Client: A tyrosine in one of the target's loops sits against the binder. What are the two proteins?

Consultant: The target is a protein tyrosine phosphatase from Silvanigrellaceae: MEKINSILVVCLGNICRSPYAEYKLKELLKNKNQQNINVSSAGIYAMVGEKAHELSIQVGQERGLNLNAHIARQLNNKLIFENDLILVMDTAQKNRIEENYAAAKGKVRCLGEFRNQSVQDPYGKPYSAYEEMAHLVDDCLNDWVNEILV

The starting design is an 82-residue helical minibinder: DEEELEKIVQKFRRELKGKVKSMVAAGLPVEKILSLTEKIHEKMLEETLSENKLTPKEREEFEMRSLFLKNYLKTEVERKAQ

In silico complex, binder last:
Amino acid sequence: MEKINSILVVCLGNICRSPYAEYKLKELLKNKNQQNINVSSAGIYAMVGEKAHELSIQVGQERGLNLNAHIARQLNNKLIFENDLILVMDTAQKNRIEENYAAAKGKVRCLGEFRNQSVQDPYGKPYSAYEEMAHLVDDCLNDWVNEILV
Amino acid sequence: DEEELEKIVQKFRRELKGKVKSMVAAGLPVEKILSLTEKIHEKMLEETLSENKLTPKEREEFEMRSLFLKNYLKTEVERKAQ
């Protein structure tokens, strides 16, 4: 894999899954002395200006992450151009981004691809769905850190 | 075009969110807030689409983003009322 200097994590609304994944990935890279790799997140149909959802903040807090500074933002061509790797939650999101953003081709990978898993949307579901999301995202991000830093 | 669509979406977001907040502040019953939010969203959607020339792709994106916003606001009203 080419050297990765900037990673964008994308989900639908940028309030549940991608804010958690962003902050977790920042933590993992910091623990590897790789803070030079930029990490950010955005949404396909973002709740622009909203904080991370309260349950994502809660599950993050229980796992040592502080999501309170997150503000949702809209995926656009600039963000696609600025990032070397774009991590999405499932193949439907991958296909949608590639159809709508020609510059995204070759950059988009599914977060769960090494496990053949999709990261399900916990929104509107009980807290246990947020715990399941966080557990899977943690595992998938560990896979990605190992892949990127080789 | 991305900048213009974004301005349209943000105006829509501010107006819908403001109307929902006003209904909450007025102390309306949760069920009433939910039904009014549906009607307001539908009206605002029609007005926004008639007032702006959107390509089919831009229209689809706007419709999806406005739908997601509506559902988010309704769910948060329900959750906070628990």
């Amino acid at each position: 894999m080419e050297k990765i200097n900037s990673i964008l994590v994308v989900c639908l609304g940028n309030i549940c899954r991608s804010p958690y994944a962003e902050y977790k990935l920042k933590e993992l890279l910091k623990n590897k002395n790789q803070q030079n790799i930029n990490v950010s997140s955005a949404g396909i149909y973002a709740m622009v200006g909203e904080k991370a959802h309260e349950l994502s903040i809660q599950v993050g807090q229980e796992r040592g992450l502080n999501l309170n500074a997150h503000i949702a933002r809209q995926l656009n061509n600039k963000l696609i151009f600025e990032n070397d790797l774009i991590l999405v939650m499932d193949t439907a999101q991958k296909n949608r981004i590639e159809e709508n953003y020609a510059a995204a081709k070759g950059k988009v990978r599914c977060l769960g691809e090494f496990r053949n898993q999709s990261v399900q949307d916990p929104y509107g579901k009980p807290y246990s769905a947020y715990e399941e999301m966080a557990h899977l995202v943690d595992d998938c991000l560990n896979d990605w850190v190992n892949e990127i830093l080789v | 075009d991305e900048e213009e669509l974004e301005k349209i979406v943000q105006k829509f977001r501010r107006e819908l969110k403001g109307k929902v907040k006003s209904m909450v502040a007025a102390g309306l019953p949760v069920e009433k807030i939910l039904s009014l939010t549906e009607k307001i969203h539908e009206k605002m959607l029609e007005e926004t689409l008639s007032e702006n020339k959107l390509t089919p792709k831009e229209r689809e994106e706007f419709e999806m983003r406005s739908l997601f916003l509506k559902n988010y606001l309704k769910t948060e009203v329900e959750r906070k009322a628990q």

That tyrosine is target Y45, met by binder E61, M64, R65 and F68 on helix 3. Helix 1 reaches target V48, E50, Q74 and N77. All structures and effects on binding are computed, not measured. Each variant is compared with the baseline, the best design so far.

Client: Is binding diminished in the binder's E2->R/Y72->F/E76->L variant?

Consultant: Yes, it is predicted to fall. On helix 1, R2 trades hydrogen bonds with target N77 for one with Y101. On helix 3, F72 keeps the tyrosine's contacts, but L76 cannot hydrogen-bond to target H53. The lost polar contacts may matter, though no single substitution can be blamed.

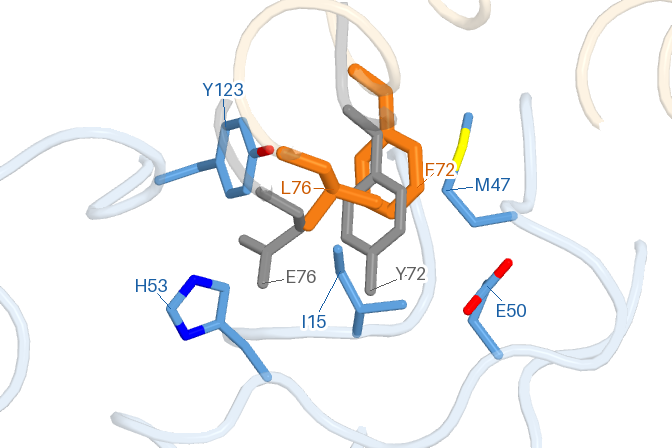
Y72->F/E76->L near target I15, M47, E50, H53 and Y123, with old side chains gray, new ones orange and target residues blue. Here and below, any dashes link polar atoms that lie close in one sampled model; the text counts only contacts that most of the models share.

Client: Is it a worse binder after E6->N?

Consultant: Yes, the model has it binding worse. Glutamate on helix 1 rests against target Q74, which the shorter, neutral asparagine only grazes.

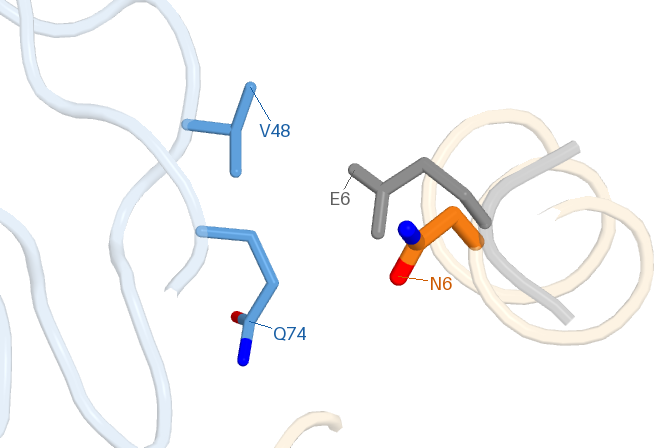
E6->N beside target V48 and Q74.

Client: What happens to binding with R65->K?

Consultant: It is expected to drop. Lysine keeps the contact with target Y45 and the hydrogen bond to Q74, but no longer packs against Q74. Arginine's broad, flat tip may fit there better.

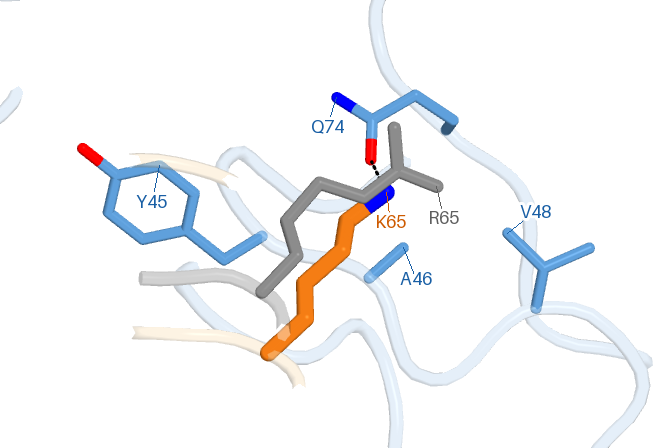
R65->K with target Y45, A46, V48 and Q74.

Client: Does R65->P make the binder stick better?

Consultant: No, predicted binding is far worse, and no reliable bound structure emerges. Proline lacks arginine's reach toward target Y45 and Q74 and may also distort helix 3.

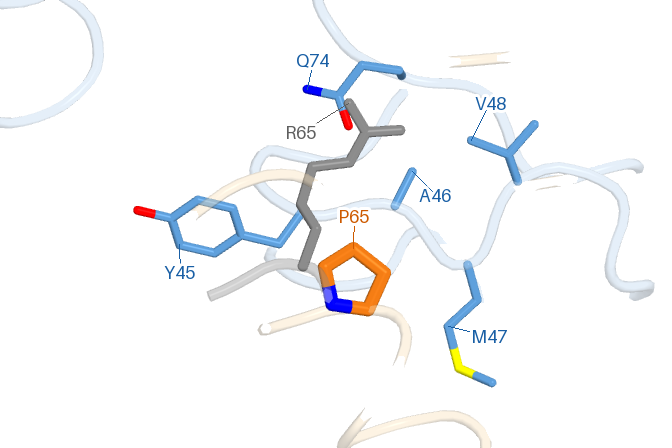
R65->P near target Y45, A46, M47, V48 and Q74.

Client: Does E61->M diminish binding?

Consultant: No, predicted binding is enhanced, and this becomes the baseline. Both side chains lie against target Y45, but a flexible, nonpolar methionine probably suits the aromatic ring better than a charged carboxylate does.

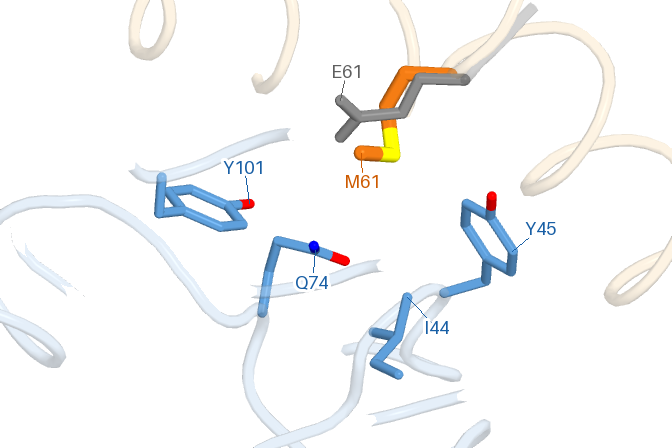
E61->M among target I44, Y45, Q74 and Y101.

Client: Is R65->Q a worse binder than that baseline?

Consultant: Yes, far worse in the prediction. Glutamine still touches target Y45 and hydrogen-bonds to Q74, even adding a bond to the A46 backbone. It gives up the positive charge and the packing on Q74, so hydrogen bonding alone seems insufficient.

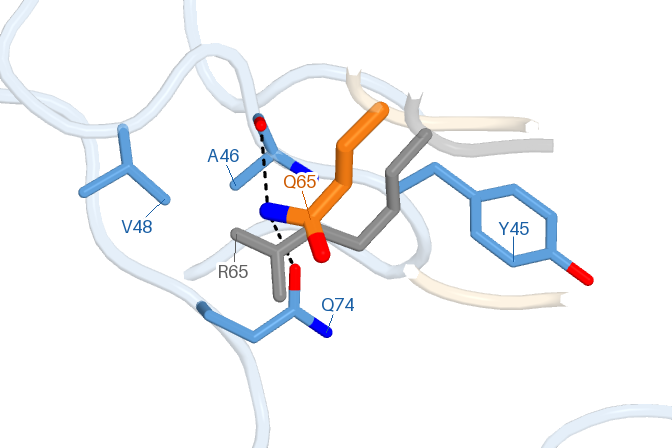
R65->Q with target Y45, A46, V48 and Q74.

Client: What happens with M64->V?

Consultant: Modelled binding goes down. Valine still meets target Y45, but this short, branched residue may cover less of the ring, and it is less suited to a helix.

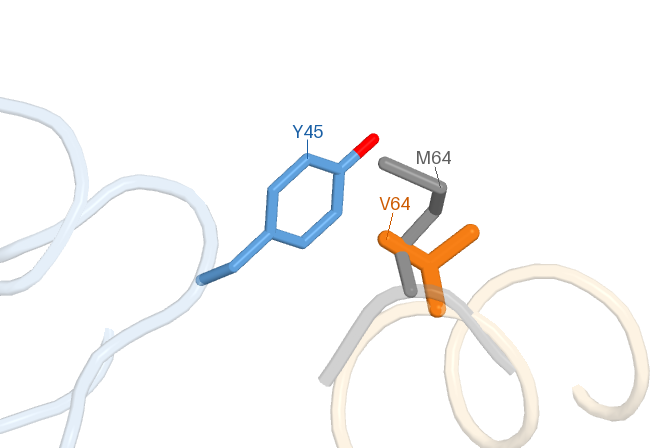
M64->V beside target Y45.

Client: Does Q10->H/M64->F/T75->S improve binding?

Consultant: No, it is computed to be much weaker. On helix 1, H10 loses glutamine's contact with target V48. On helix 3, F64 and S75 still meet target Y45 and Y123, respectively. The V48 loss is a possible cause, but the three effects cannot be separated.

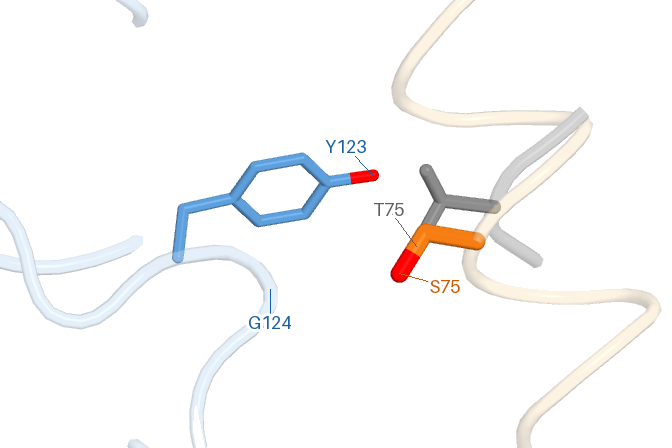
T75->S near target Y123 and G124.

Client: Is binding diminished by E6->N/L69->I/K80->R?

Consultant: Yes, sharply, according to the model. N6 only brushes target Q74, much as E6 does in this baseline. On helix 3, I69 sits closer against target M47, and R80 loses a marginal contact with E54. These small shifts do not explain so large a drop.

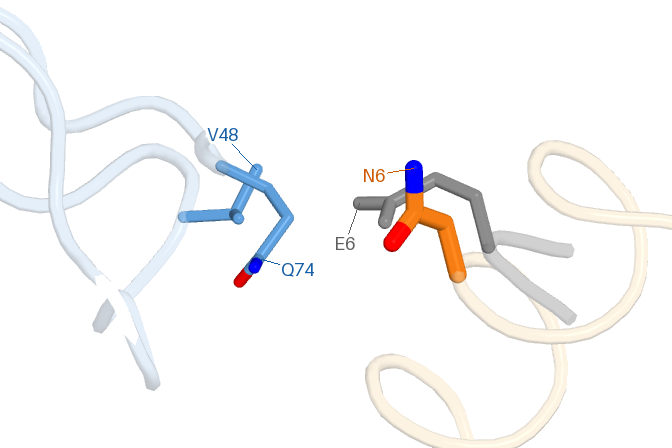
E6->N next to target V48 and Q74.

Client: Does the design bind worse after R65->Y?

Consultant: Yes, it is predicted to bind far worse. Tyrosine lies against target Y45 and A46 but loses Q74 altogether, while binder F68 shifts off Y45. A rigid ring appears to be a poor replacement for arginine.

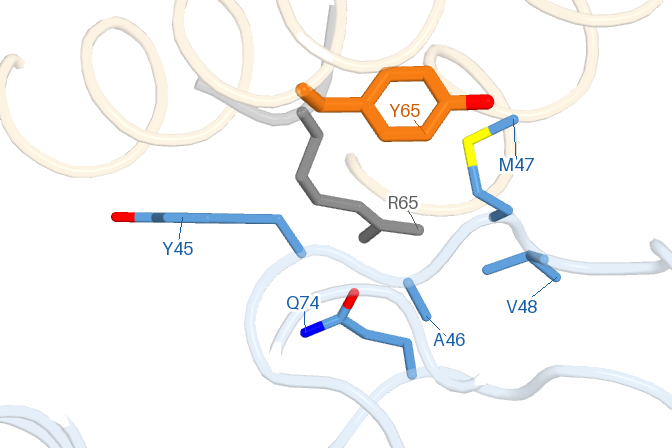
R65->Y among target Y45, A46, M47, V48 and Q74.

Client: What does F68->Y do to binding?

Consultant: It is expected to stay put, so the baseline keeps F68. Either ring rests on target L12 and Y45, and the added hydroxyl finds no hydrogen-bond partner on the target.

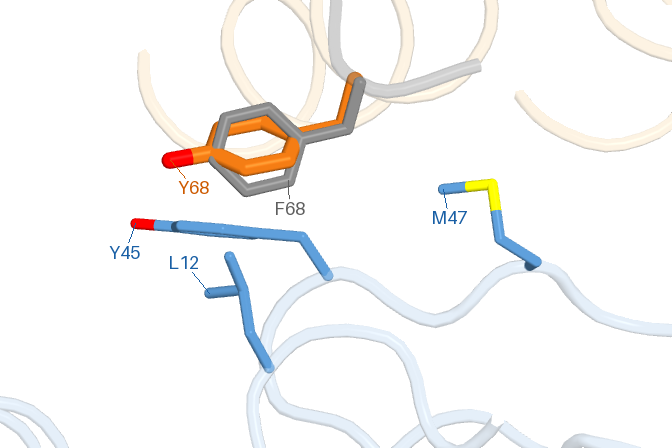
F68->Y with target L12, Y45 and M47.

Client: Does R65->L help it stick?

Consultant: No, computed binding is much worse, and the model cannot place the binder with confidence. Leucine favors helices, so the likelier problem is losing arginine's reach and polar tip between target Y45 and Q74.

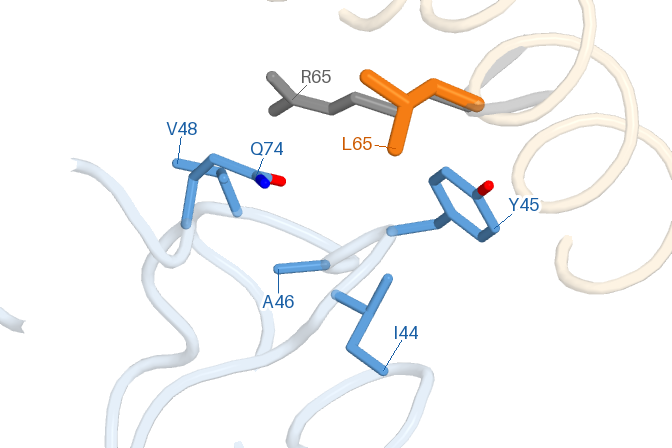
R65->L laid onto the baseline's pose, near target I44, Y45, A46, V48 and Q74.

Client: Is binding diminished with R65->I?

Consultant: Yes, greatly, in the prediction. Isoleucine retains target Y45 but neither touches nor hydrogen-bonds to Q74. New helix 1 contacts with target V48, G49 and E50 apparently cannot compensate.

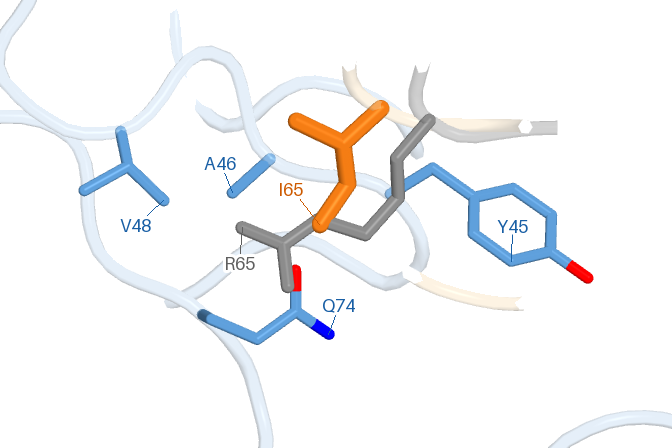
R65->I with target Y45, A46, V48 and Q74.

Client: With M61 in place, does E6->N alone give a worse binder?

Consultant: Yes, it is again predicted to bind worse. Both residues only skim target Q74 here, so direct contacts explain little. Asparagine's weaker helix preference or the lost charge could account for both single-substitution results.

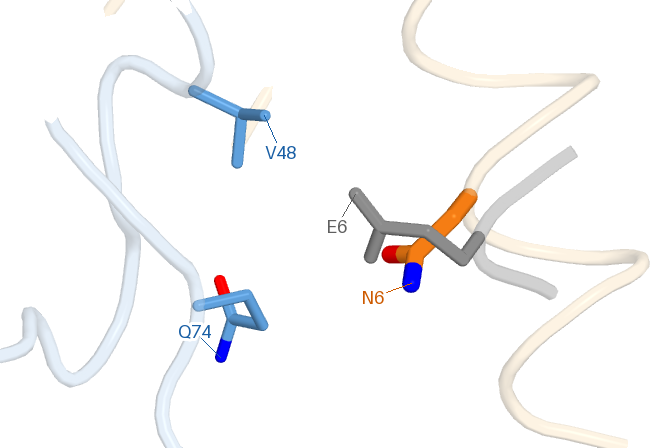
E6->N alongside target V48 and Q74.

Client: What happens to binding with R13->I?

Consultant: It is predicted to rise, making this the baseline. Arginine on helix 1 has a salt bridge to target E50 and a hydrogen bond to the V48 backbone, whereas isoleucine just grazes V48. Meanwhile, binder Y72 gains a hydrogen bond to E50, and binder E6 and R79 settle against target Q74 and H53. Removing arginine may free E50 for helix 3.

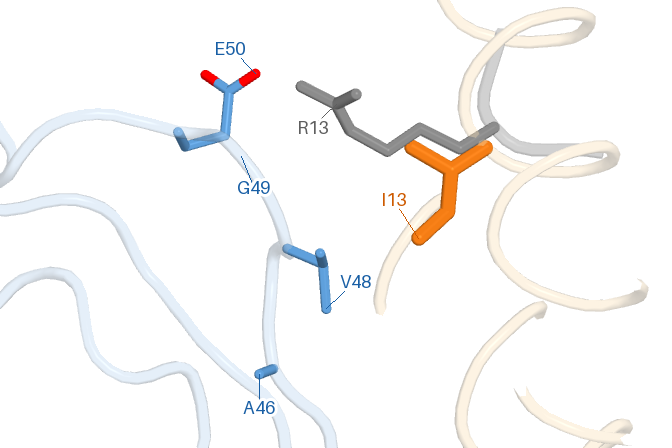
R13->I near target A46, V48, G49 and E50.

Client: Does L69->Y/Y72->F/R79->Q make it stick better?

Consultant: Yes, modelled binding improves, and all three carry forward. Where leucine hardly reaches target M47, Y69 lies against it and hydrogen-bonds to E50. F72 gives up hydrogen bonds to target E50 and Y123 but keeps its packing, while Q79 loses the H53 contact and E54 salt bridge. Y69 plausibly takes over the E50 bond, though credit belongs to the set.

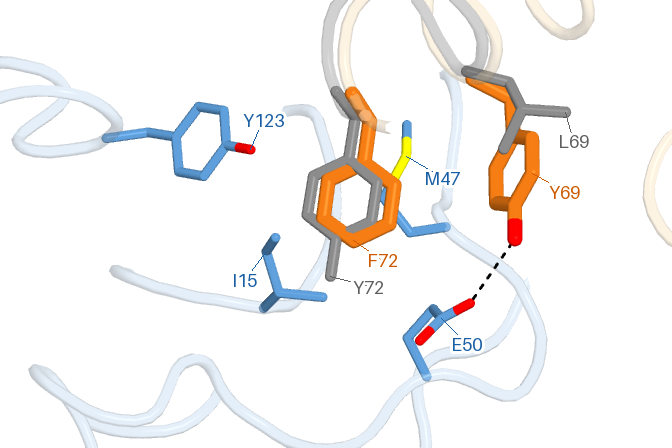
L69->Y/Y72->F with target I15, M47, E50 and Y123.

Client: Does M64->Y diminish binding?

Consultant: No, predicted binding is about the same, so M64 stays. Tyrosine rests on target Y45 as methionine does. Given the valine result, the position may need a sizable side chain without requiring a ring.

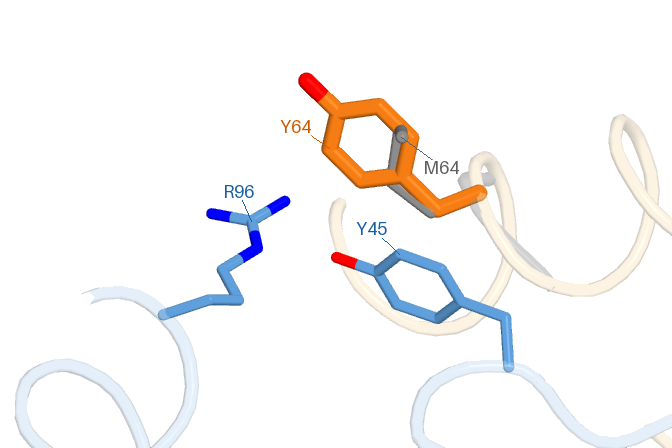
M64->Y beside target Y45 and R96.

Client: Which design is best overall?

Consultant: The one carrying R13->I/E61->M/L69->Y/Y72->F/R79->Q, which has a confidently modelled interface and is predicted to bind far better than the start: DEEELEKIVQKFIRELKGKVKSMVAAGLPVEKILSLTEKIHEKMLEETLSENKLTPKEREMFEMRSLFYKNFLKTEVEQKAQ

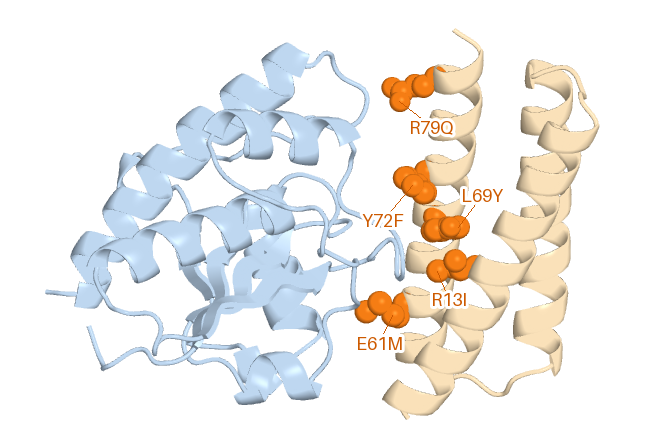
The final complex, with the target pale blue, the binder pale orange and side chains that differ from the start as orange spheres.

Client: What does this target want from a binder?

Consultant: The predictions favor surrounding target Y45 with substantial side chains: methionine at binder position 61, methionine or tyrosine at 64, and phenylalanine or tyrosine at 68. Above all, they favor arginine at 65, spanning target Y45 and Q74.

Further along helix 3, the favored combination has Y69 meeting target M47 and E50, and F72 against I15, M47, E50 and Y123. On helix 1, the best design keeps E2 bonded to target N77, Q10 against V48 and K17 paired with E50, though none is tested alone.

The predictions argue against replacing R65, even with lysine, and against valine at 64 or asparagine at 6. Not every salt bridge needs preserving: isoleucine is favored over arginine at 13 despite making less direct contact.